# Fitting a helical minibinder to an Aha1-like domain

How do you cover a greasy patch of protein when polar and charged groups sit right beside it? Burying hydrocarbon pays, but taking water away from an amide or a carboxylate costs energy unless you supply a new partner. That is the problem posed by our target, the Activator of Hsp90 ATPase homologue 1/2-like C-terminal domain-containing protein from Bacteroidota.

Here is the target: MALFVNNQIHFNAPVARVWDYLVNPAQTKKYMFGCEALSDWQPGSPLIWKGNFNGVELVAVKGNVVEIEPERKLVYTTFDPNNPSLEDLPENYLTVTYRLEPKDGGTDFYVQQGDFSTVANGDARYKDASNNGEGWMPLLIEIKKLVEAAN

And here is our starting binder, 75 residues in three helices: NKKKIEDEFEGVMRDLYRFFMTGNYKIEEPYRKFMDLYDELDDDDDEEKMEELEEILEELKEEVEELKERRRKQQ

Folding the sequences together gives this model.
């Protein structure tokens, strides 16, 4: 049985602004623990989430871009390179999918993460990602505050 | 001591990154508070700001330990 975390939120911001917050490392660092999303943003390209504090860099997550449609869709894979109990094999990567739909001058945003049923320790990782039923909502609420802030 | 706070924060962040993308956003708020206050430090900054940074750092450590405990119980 497939195991996915799914969430949605409405951003009172146009798709172009929301998109910038998803792919621009200067923006991603504001809501992802200081981590920059670094990629050439081409299908198949590496996507690295990298943190930096006082010149010390740490790769938090590695993976690849699977599909990208600017301002509409981003699909990428994720793997935790810091977990010694997980082998760096394709079957242990999870997929994250973002979808953006223009709506009423703003953006309806959807995120899906999984399939947790296909990866090592998938049940435990699914429970962590489910976040007591909140899933990604706390993160999405922070993105909402940022994209809706007056500049 | 600013150096000690910096070293402890780095250690906390290395531990936190093991839980990246796991829906544990509750600790993003204290992370942001830490960084905002840390970025305000300069040569004139006082013991009060350093003490506040230490308090935020302890909150972060507690949250990371709760994540580690949750992971152990699920395995």
């Amino acid at each position: 049985m497939a195991l996915f975390v799914n969430n949605q939120i409405h951003f009172n911001a146009p798709v172009a602004r929301v998109w910038d917050y998803l792919v621009n490392p200067a923006q991603t660092k504001k809501y992802m623990f200081g981590c920059e999303a670094l990629s050439d943003w081409q299908p198949g390209s590496p996507l690295i989430w990298k943190g930096n504090f006082n010149g010390v860099e740490l790769v938090a997550v590695k993976g690849n871009v699977v599909e990208i449609e600017p301002e509409r869709k981003l699909v990428y894979t994720t793997f935790d390179p810091n977990n010694p109990s997980l082998e760096d094999l394709p079957e242990n990567y999870l997929t994250v999918t973002y979808r953006l739909e223009p709506k009423d001058g703003g953006t309806d945003f959807y995120v899906q993460q999984g399939d947790f049923s296909t990866v090592a320790n998938g049940d435990a990782r699914y429970k962590d990602a489910s976040n007591n039923g909140e899933g990604w909502m706390p993160l999405l609420i922070e993105i909402k505050k940022l994209v809706e802030a007056a500049n | 001591n600013k150096k000690k706070i910096e070293d402890e924060f780095e250690g906390v962040m290395r531990d936190l990154y093991r839980f990246f993308m796991t829906g544990n956003y509750k600790i993003e708020e204290p992370y942001r508070k830490f960084m905002d206050l840390y970025d305000e430090l300069d040569d004139d900054d006082d013991e009060e700001k350093m003490e506040e940074l230490e308090e935020i750092l302890e909150e972060l450590k507690e949250e990371v330990e709760e994540l580690k405990e949750r992971r152990r119980k699920q395995q």

Every structure and binding effect I describe is computed, and none is measured. A script chooses the mutations, making each design from the best one so far, which I'll call the current lead. Mutations carry forward only when a design takes over that role.

## 1. Positions 16, 17 and 25

We begin with three binder mutations: L to Q at position 16, Y to H at position 17 and Y to Q at position 25. L16 rests on target F33, Y17 covers target C35, L58 and A60, and Y25 hydrogen-bonds to target E142.

Here's the takeaway for this trio: predicted binding deteriorates. The binder cannot be placed reliably. Lost hydrophobic surface is a plausible cause, but we can't single out one mutation.

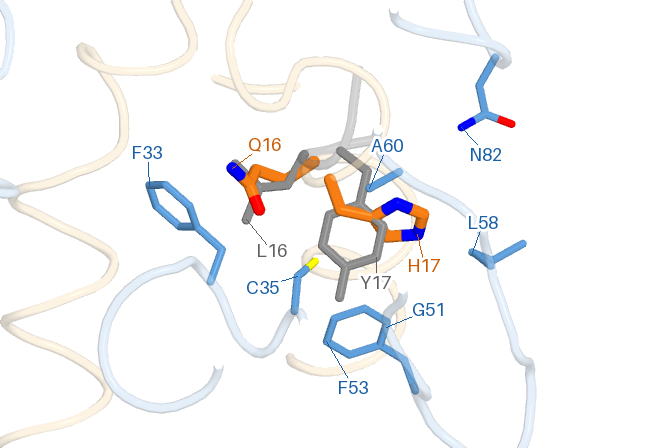
Y to H at position 17 and L to Q at position 16 near target F33, C35 and L58, with old side chains gray, new ones orange and target residues blue. In every panel, a dashed line is a polar contact in that particular model; the description keeps to bonds found in a majority of the models.

## 2. Position 14

Now take R to K at position 14, where the arginine in helix 1 leans on target L58.

Following this mutation, the binder is expected to hold the target about as tightly as the current lead, so we keep arginine. Lysine also reaches L58, suggesting that either long, positive side chain serves.

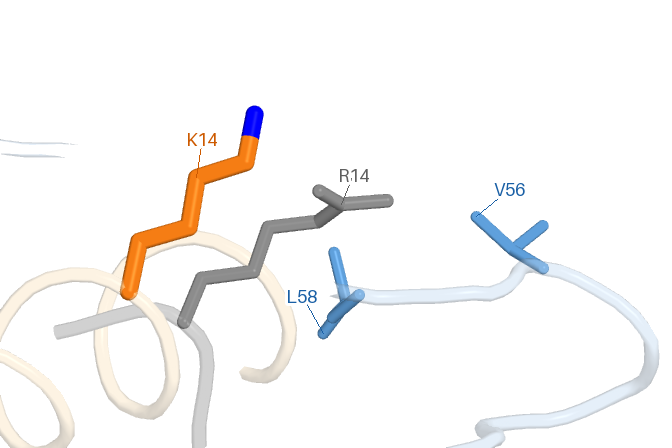
R to K at position 14, beside target V56 and L58.

## 3. Position 18

One turn along, we make the same exchange, R to K at position 18. This arginine only grazes target D80 and N82.

With lysine in place, the modelled target is engaged worse than by the current lead. No dependable pose emerges. Arginine's reach may matter, though such faint contacts hardly explain the loss.

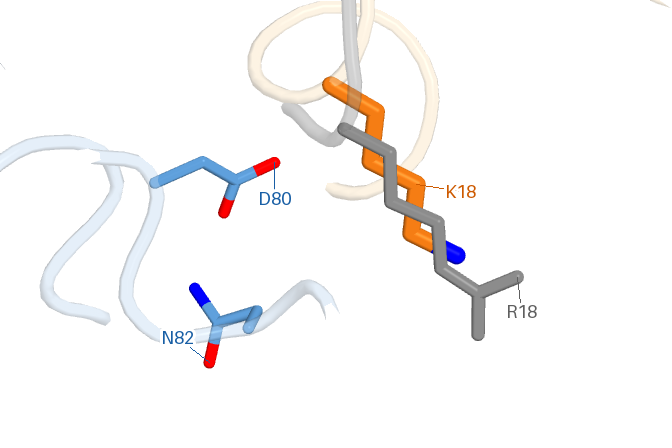
R to K at position 18, beside target D80 and N82.

## 4. Position 25

Over in helix 2, we try Y to T at position 25, replacing the tyrosine that touches and hydrogen-bonds to target E142.

The binder bearing threonine is predicted to perform like the current lead, which stays. T25 meets target P138, while binder R71 loses its salt bridge to target D128. Apparently the hydrogen bond to E142 is dispensable.

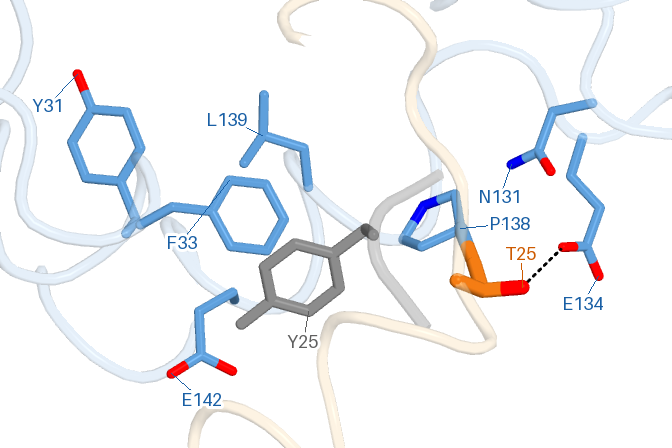
Y to T at position 25, near target P138, L139 and E142.

## 5. Position 6

Next is E to F at position 6, early in helix 1. The glutamate lies against target F53 and hydrogen-bonds to target N54.

The takeaway for phenylalanine: computed binding deteriorates. The binder's placement becomes uncertain, so I can only suggest that a bulky, nonpolar ring suits this partly polar spot poorly.

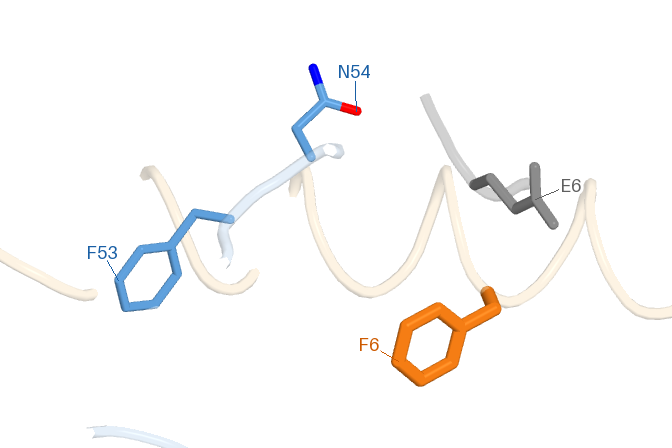
E to F at position 6, beside target F53 and N54.

## 6. Positions 25 and 74

This design pairs Y to F at position 25 with Q to N at position 74. Y25 hydrogen-bonds to target E142, and Q74, in helix 3, touches target K127.

Following these mutations, the binder is predicted to bind far more tightly, and it becomes the current lead. F25 settles onto target P138 and L139. N74 keeps its contact and adds a hydrogen bond to target D128, while binder R18 gains a salt bridge to target D80. Without its hydroxyl, the ring probably fits a nonpolar surface more easily, but either mutation could contribute.

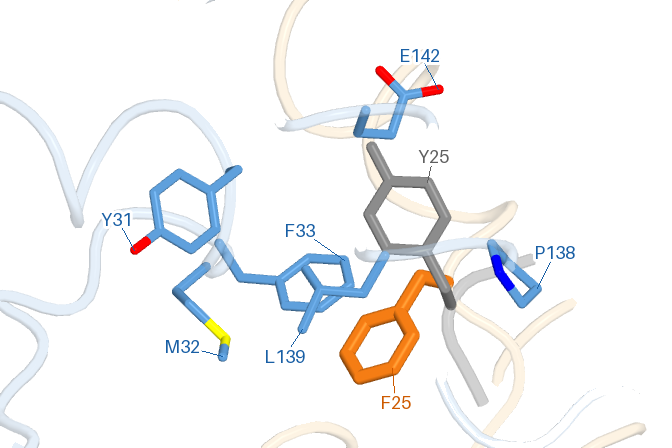
Y to F at position 25, near target F33, P138, L139 and E142.

## 7. Positions 9, 16 and 28

Consider F to P at position 9, L to K at position 16 and E to D at position 28. F9 contacts target F53. L16 and E28 both touch target F33, and E28 hydrogen-bonds to its backbone.

With these in place, predicted engagement is far worse than with the current lead, and there is no trustworthy pose. Proline can disrupt a helix, lysine brings charge to a greasy contact, and aspartate has less reach. Any of them could be responsible.

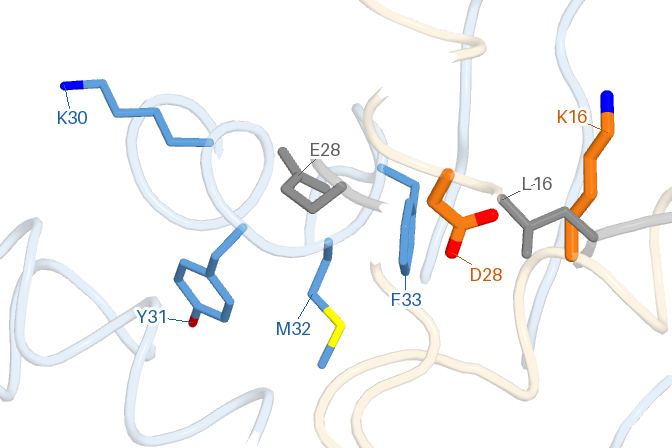
E to D at position 28 and L to K at position 16, overlaid on the earlier design's pose near target K30, Y31, M32 and F33.

## 8. Position 6

What about E to Q at position 6? The glutamate still touches target F53 and hydrogen-bonds to target N54.

The binder bearing glutamine falls far short of the current lead in the prediction. Q6 touches N54 without the hydrogen bond and leaves F53. Binder Y38 also leaves F53, and binder R18 loses its salt bridge. The cost seems to spread across the interface.

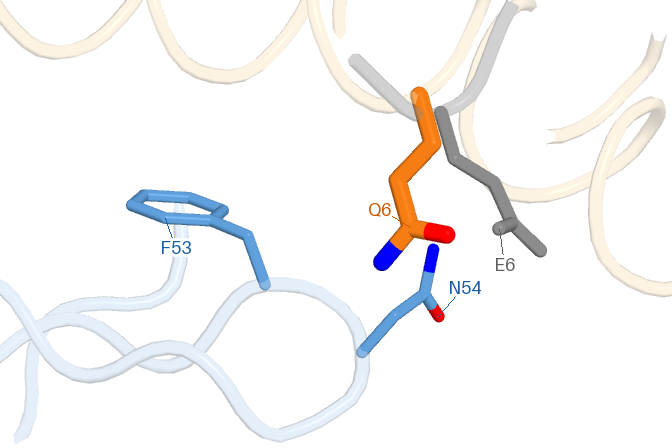
E to Q at position 6, beside target F53 and N54.

## 9. Position 21

At the end of helix 1 comes M to A at position 21. The methionine nestles against target W49, Y76 and W136, with a backbone hydrogen bond to target Q113.

Here's the takeaway for alanine: predicted binding improves, making this the current lead. A21 sits against target D80, while binder E10 and M13 gain contact with target F53, and binder R14 with target V56. Perhaps removing bulk lets the whole helix seat better, even at the price of attractive aromatic contacts.

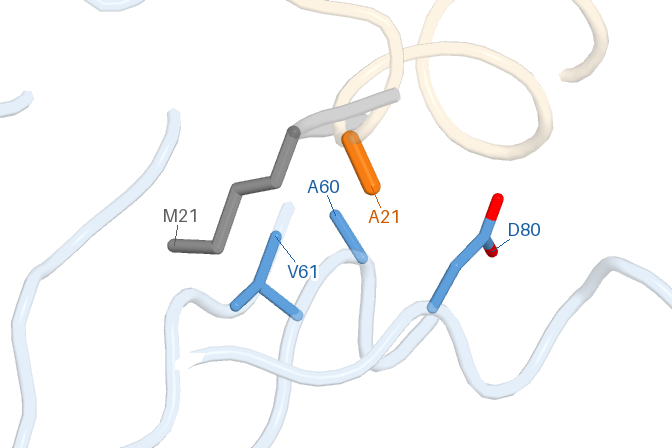
M to A at position 21, with the old binder overlaid on the new pose near target A60, V61 and D80.

## 10. Position 25

Now we have F to Y at position 25. In the current lead, this ring lies among target F33, W136 and L139.

Following this mutation, the binder is expected to bind far less tightly. Of those partners, tyrosine keeps only F33. This design isolates the hydroxyl, and the likely lesson is that a polar tip fits badly in these hydrophobic surroundings.

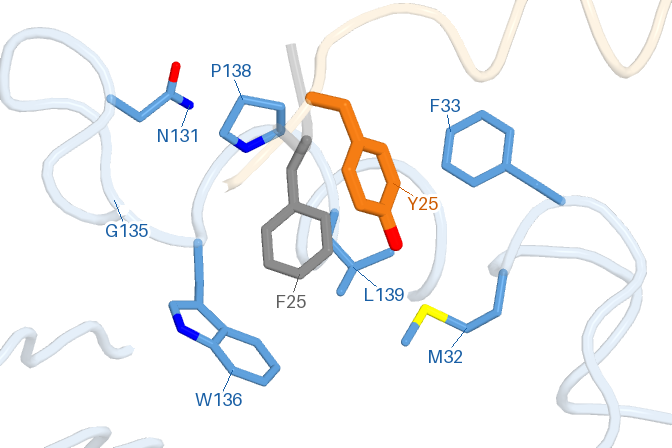
F to Y at position 25, near target F33, W136 and L139.

## 11. Position 22

Take T to A at position 22, where the threonine at the tip of helix 1 just brushes target D128 and A129.

With alanine in place, the modelled target is engaged less well than by the current lead. A22 skims target R125 and A129, and binder R71 loses its hydrogen bond to the backbone of target N82. The effect may be indirect, since the local contacts explain little.

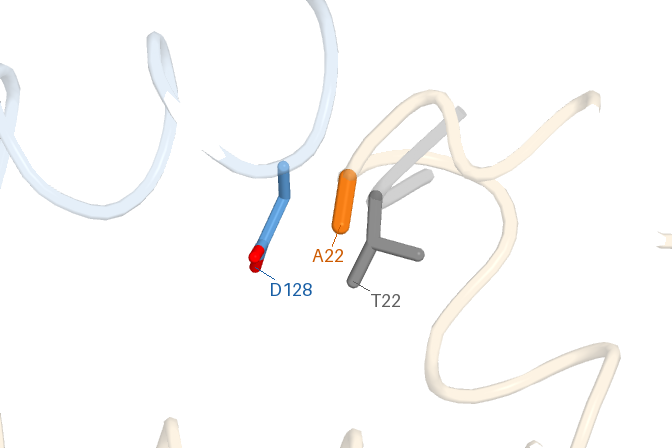
T to A at position 22, beside target D128.

## 12. Position 18

Here is R to H at position 18. The arginine now makes only glancing contact with target L58, D80 and N82.

The binder bearing histidine is predicted to underperform the current lead. H18 rests on N82, but binder M13 and R14 lose their hold on target F53 and V56. Since lysine also fares worse, arginine's long, broad-tipped side chain may help position the helix.

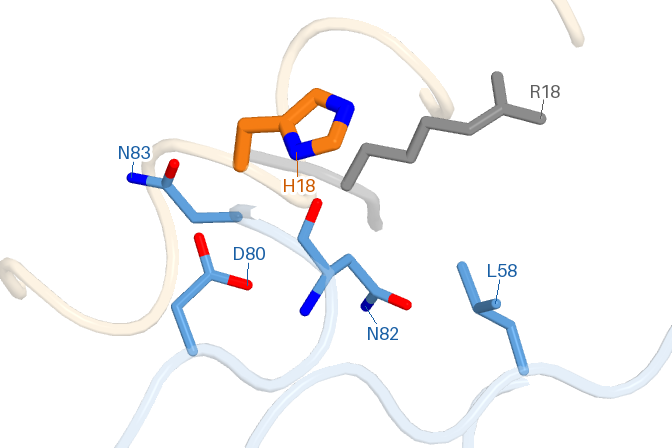
R to H at position 18, near target L58, D80, N82 and N83.

## 13. Position 10

We turn to E to L at position 10, in helix 1, where glutamate lies against target F53 and N54.

The takeaway for leucine: modelled binding deteriorates. L10 touches target F53 and V56, the binder shifts, and its Y17 loses a hydrogen bond to the backbone of target N52. Leucine may favor the greasy neighbors at the expense of the helix's alignment.

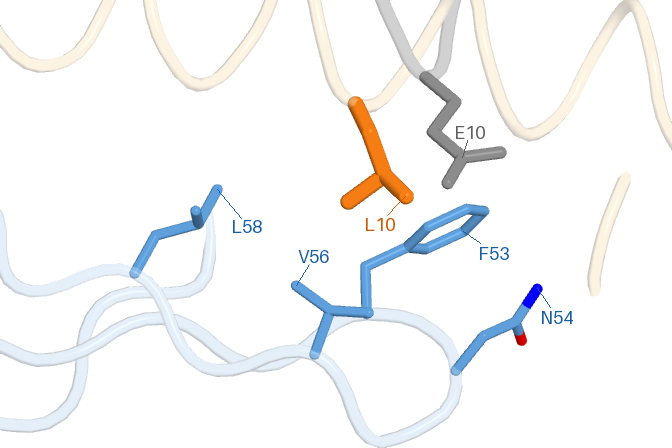
E to L at position 10, near target F53, N54, V56 and L58.

## 14. Positions 6, 20 and 28

This design combines E to Q at position 6, F to V at position 20 and E to L at position 28. By now, E6 scarcely reaches target F53. F20 spreads over target M32, F33, C35, W49, A60 and V61. E28 touches target F33 and the likewise negative target E142.

Following these mutations, the binder is predicted to bind more tightly, and all three enter the current lead. Q6 only grazes target F53 and N54, V20 keeps F33, C35 and A60, and L28 meets target F33 and L139.

Relieving charge repulsion is a reasonable explanation, as is trimming bulk, but neither is tested alone. Notice that the glutamine so costly in design 8 comes along, perhaps because position 6 no longer has a hydrogen bond to lose.

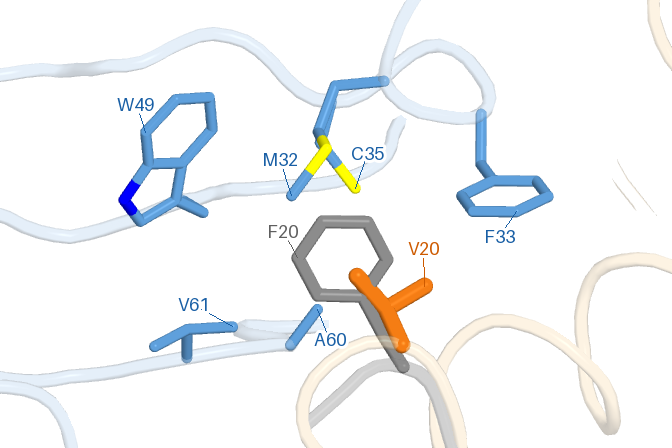
F to V at position 20, near target F33, C35, W49 and A60.

## 15. Position 10

On this new background, we try E to L at position 10. The glutamate now touches target F53, N54 and V56 and hydrogen-bonds to N54.

With leucine in place, computed engagement is far worse than with the current lead. L10 keeps F53 and V56 but loses N54, and binder Y17 parts from target N52. The larger penalty may reflect the hydrogen bond that leucine cannot replace.

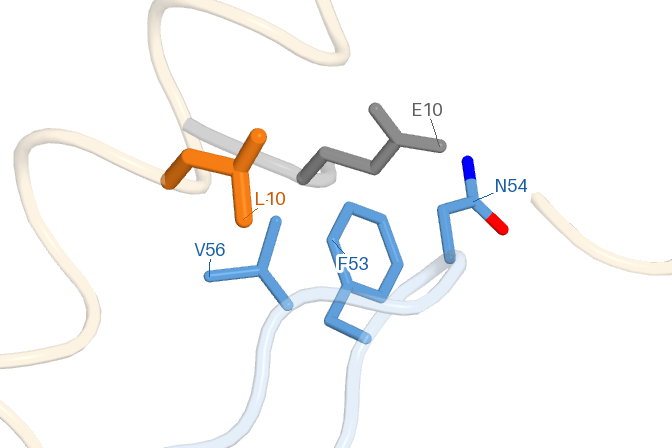
E to L at position 10, beside target F53, N54 and V56.

## 16. Position 71

In helix 3, we make R to E at position 71. On the target, this arginine forms a salt bridge with D80, hydrogen-bonds to the N82 backbone and touches N83.

The binder bearing glutamate is expected to underperform the current lead. E71 finds no lasting partner, and binder E10 loses its hydrogen bond to target N54. Reversing the charge probably turns attraction to D80 into repulsion.

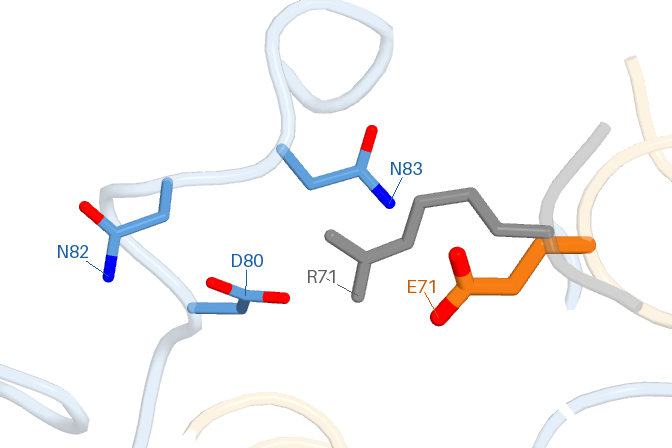
R to E at position 71, near target D80, N82 and N83.

## 17. Positions 10 and 67

Here E to L at position 10 comes with L to A at position 67. E10 contacts target F53, N54 and V56, while L67, in helix 3, has no consistent target contact.

Here's the takeaway for the pair: predicted binding deteriorates sharply. L10 again loses N54, binder Y17 again leaves target N52, and A67 stays off the interface. The resemblance to design 15 suggests that position 10 is enough to explain it.

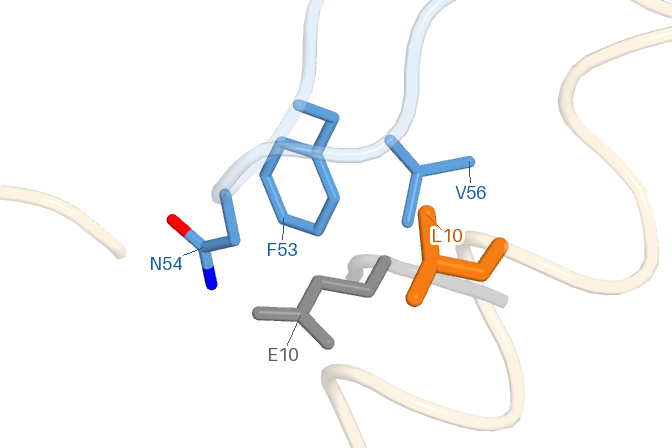
E to L at position 10, with target F53, N54 and V56.

## 18. Position 38

Consider Y to I at position 38, where the tyrosine in helix 2 leans against target F53.

Following this mutation, the binder is predicted to bind less tightly, so tyrosine stays. I38 makes no persistent target contact, and binder F9 and E10 also lose F53. Isoleucine probably lacks the reach and flat face to help enclose that ring.

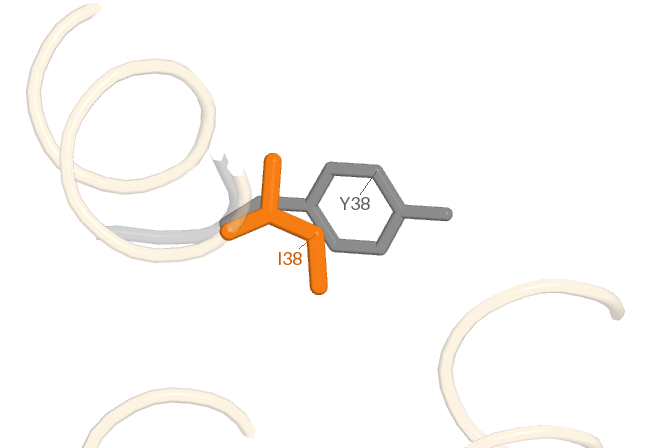
Y to I at position 38, with the old binder overlaid on the new pose.

## What this target wants

The best binder overall is design 14, predicted to bind far better than the start, with a confidently modelled interface. Its new residues are Q6, V20, A21, F25, L28 and N74.

Here is its sequence: NKKKIQDEFEGVMRDLYRFVATGNFKILEPYRKFMDLYDELDDDDDEEKMEELEEILEELKEEVEELKERRRKNQ

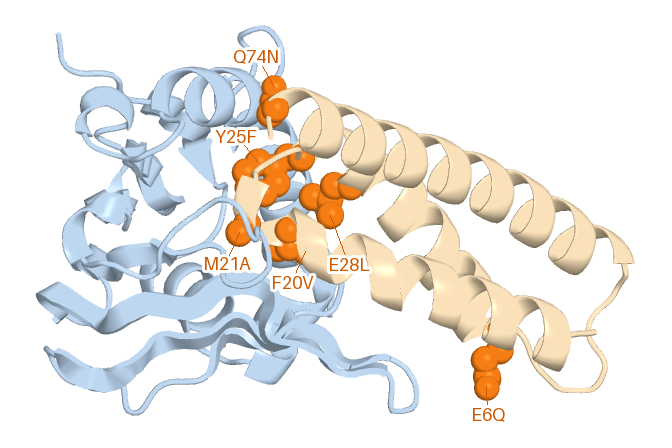
The whole final complex, with the target pale blue, the binder pale orange and side chains that differ from the start as orange spheres.

The predictions favor hydrophobic cover for two target rings. Target F33 is surrounded by binder L16, V20, F25, I27, L28 and Y31, with F25 extending to target W136, P138 and L139. Target F53 is met by binder F9, M35 and the aromatic Y38. At binder position 21, small alanine is preferred to methionine.

Around that core, they favor matched polar partners: glutamate at binder position 10 for target N54, tyrosine at 17 for the target backbone at N52 and F53, and arginine at 71 for target D80. They also favor keeping binder R18 and T22, while position 14 accepts lysine in the starting design.

They disfavor tyrosine at binder position 25, leucine at 10, isoleucine at 38, phenylalanine at 6 and negative charge at 71. And as glutamine at 6 reminds us, a mutation that hurts one design can appear in a better one, so judge each against the contacts of the design in front of you.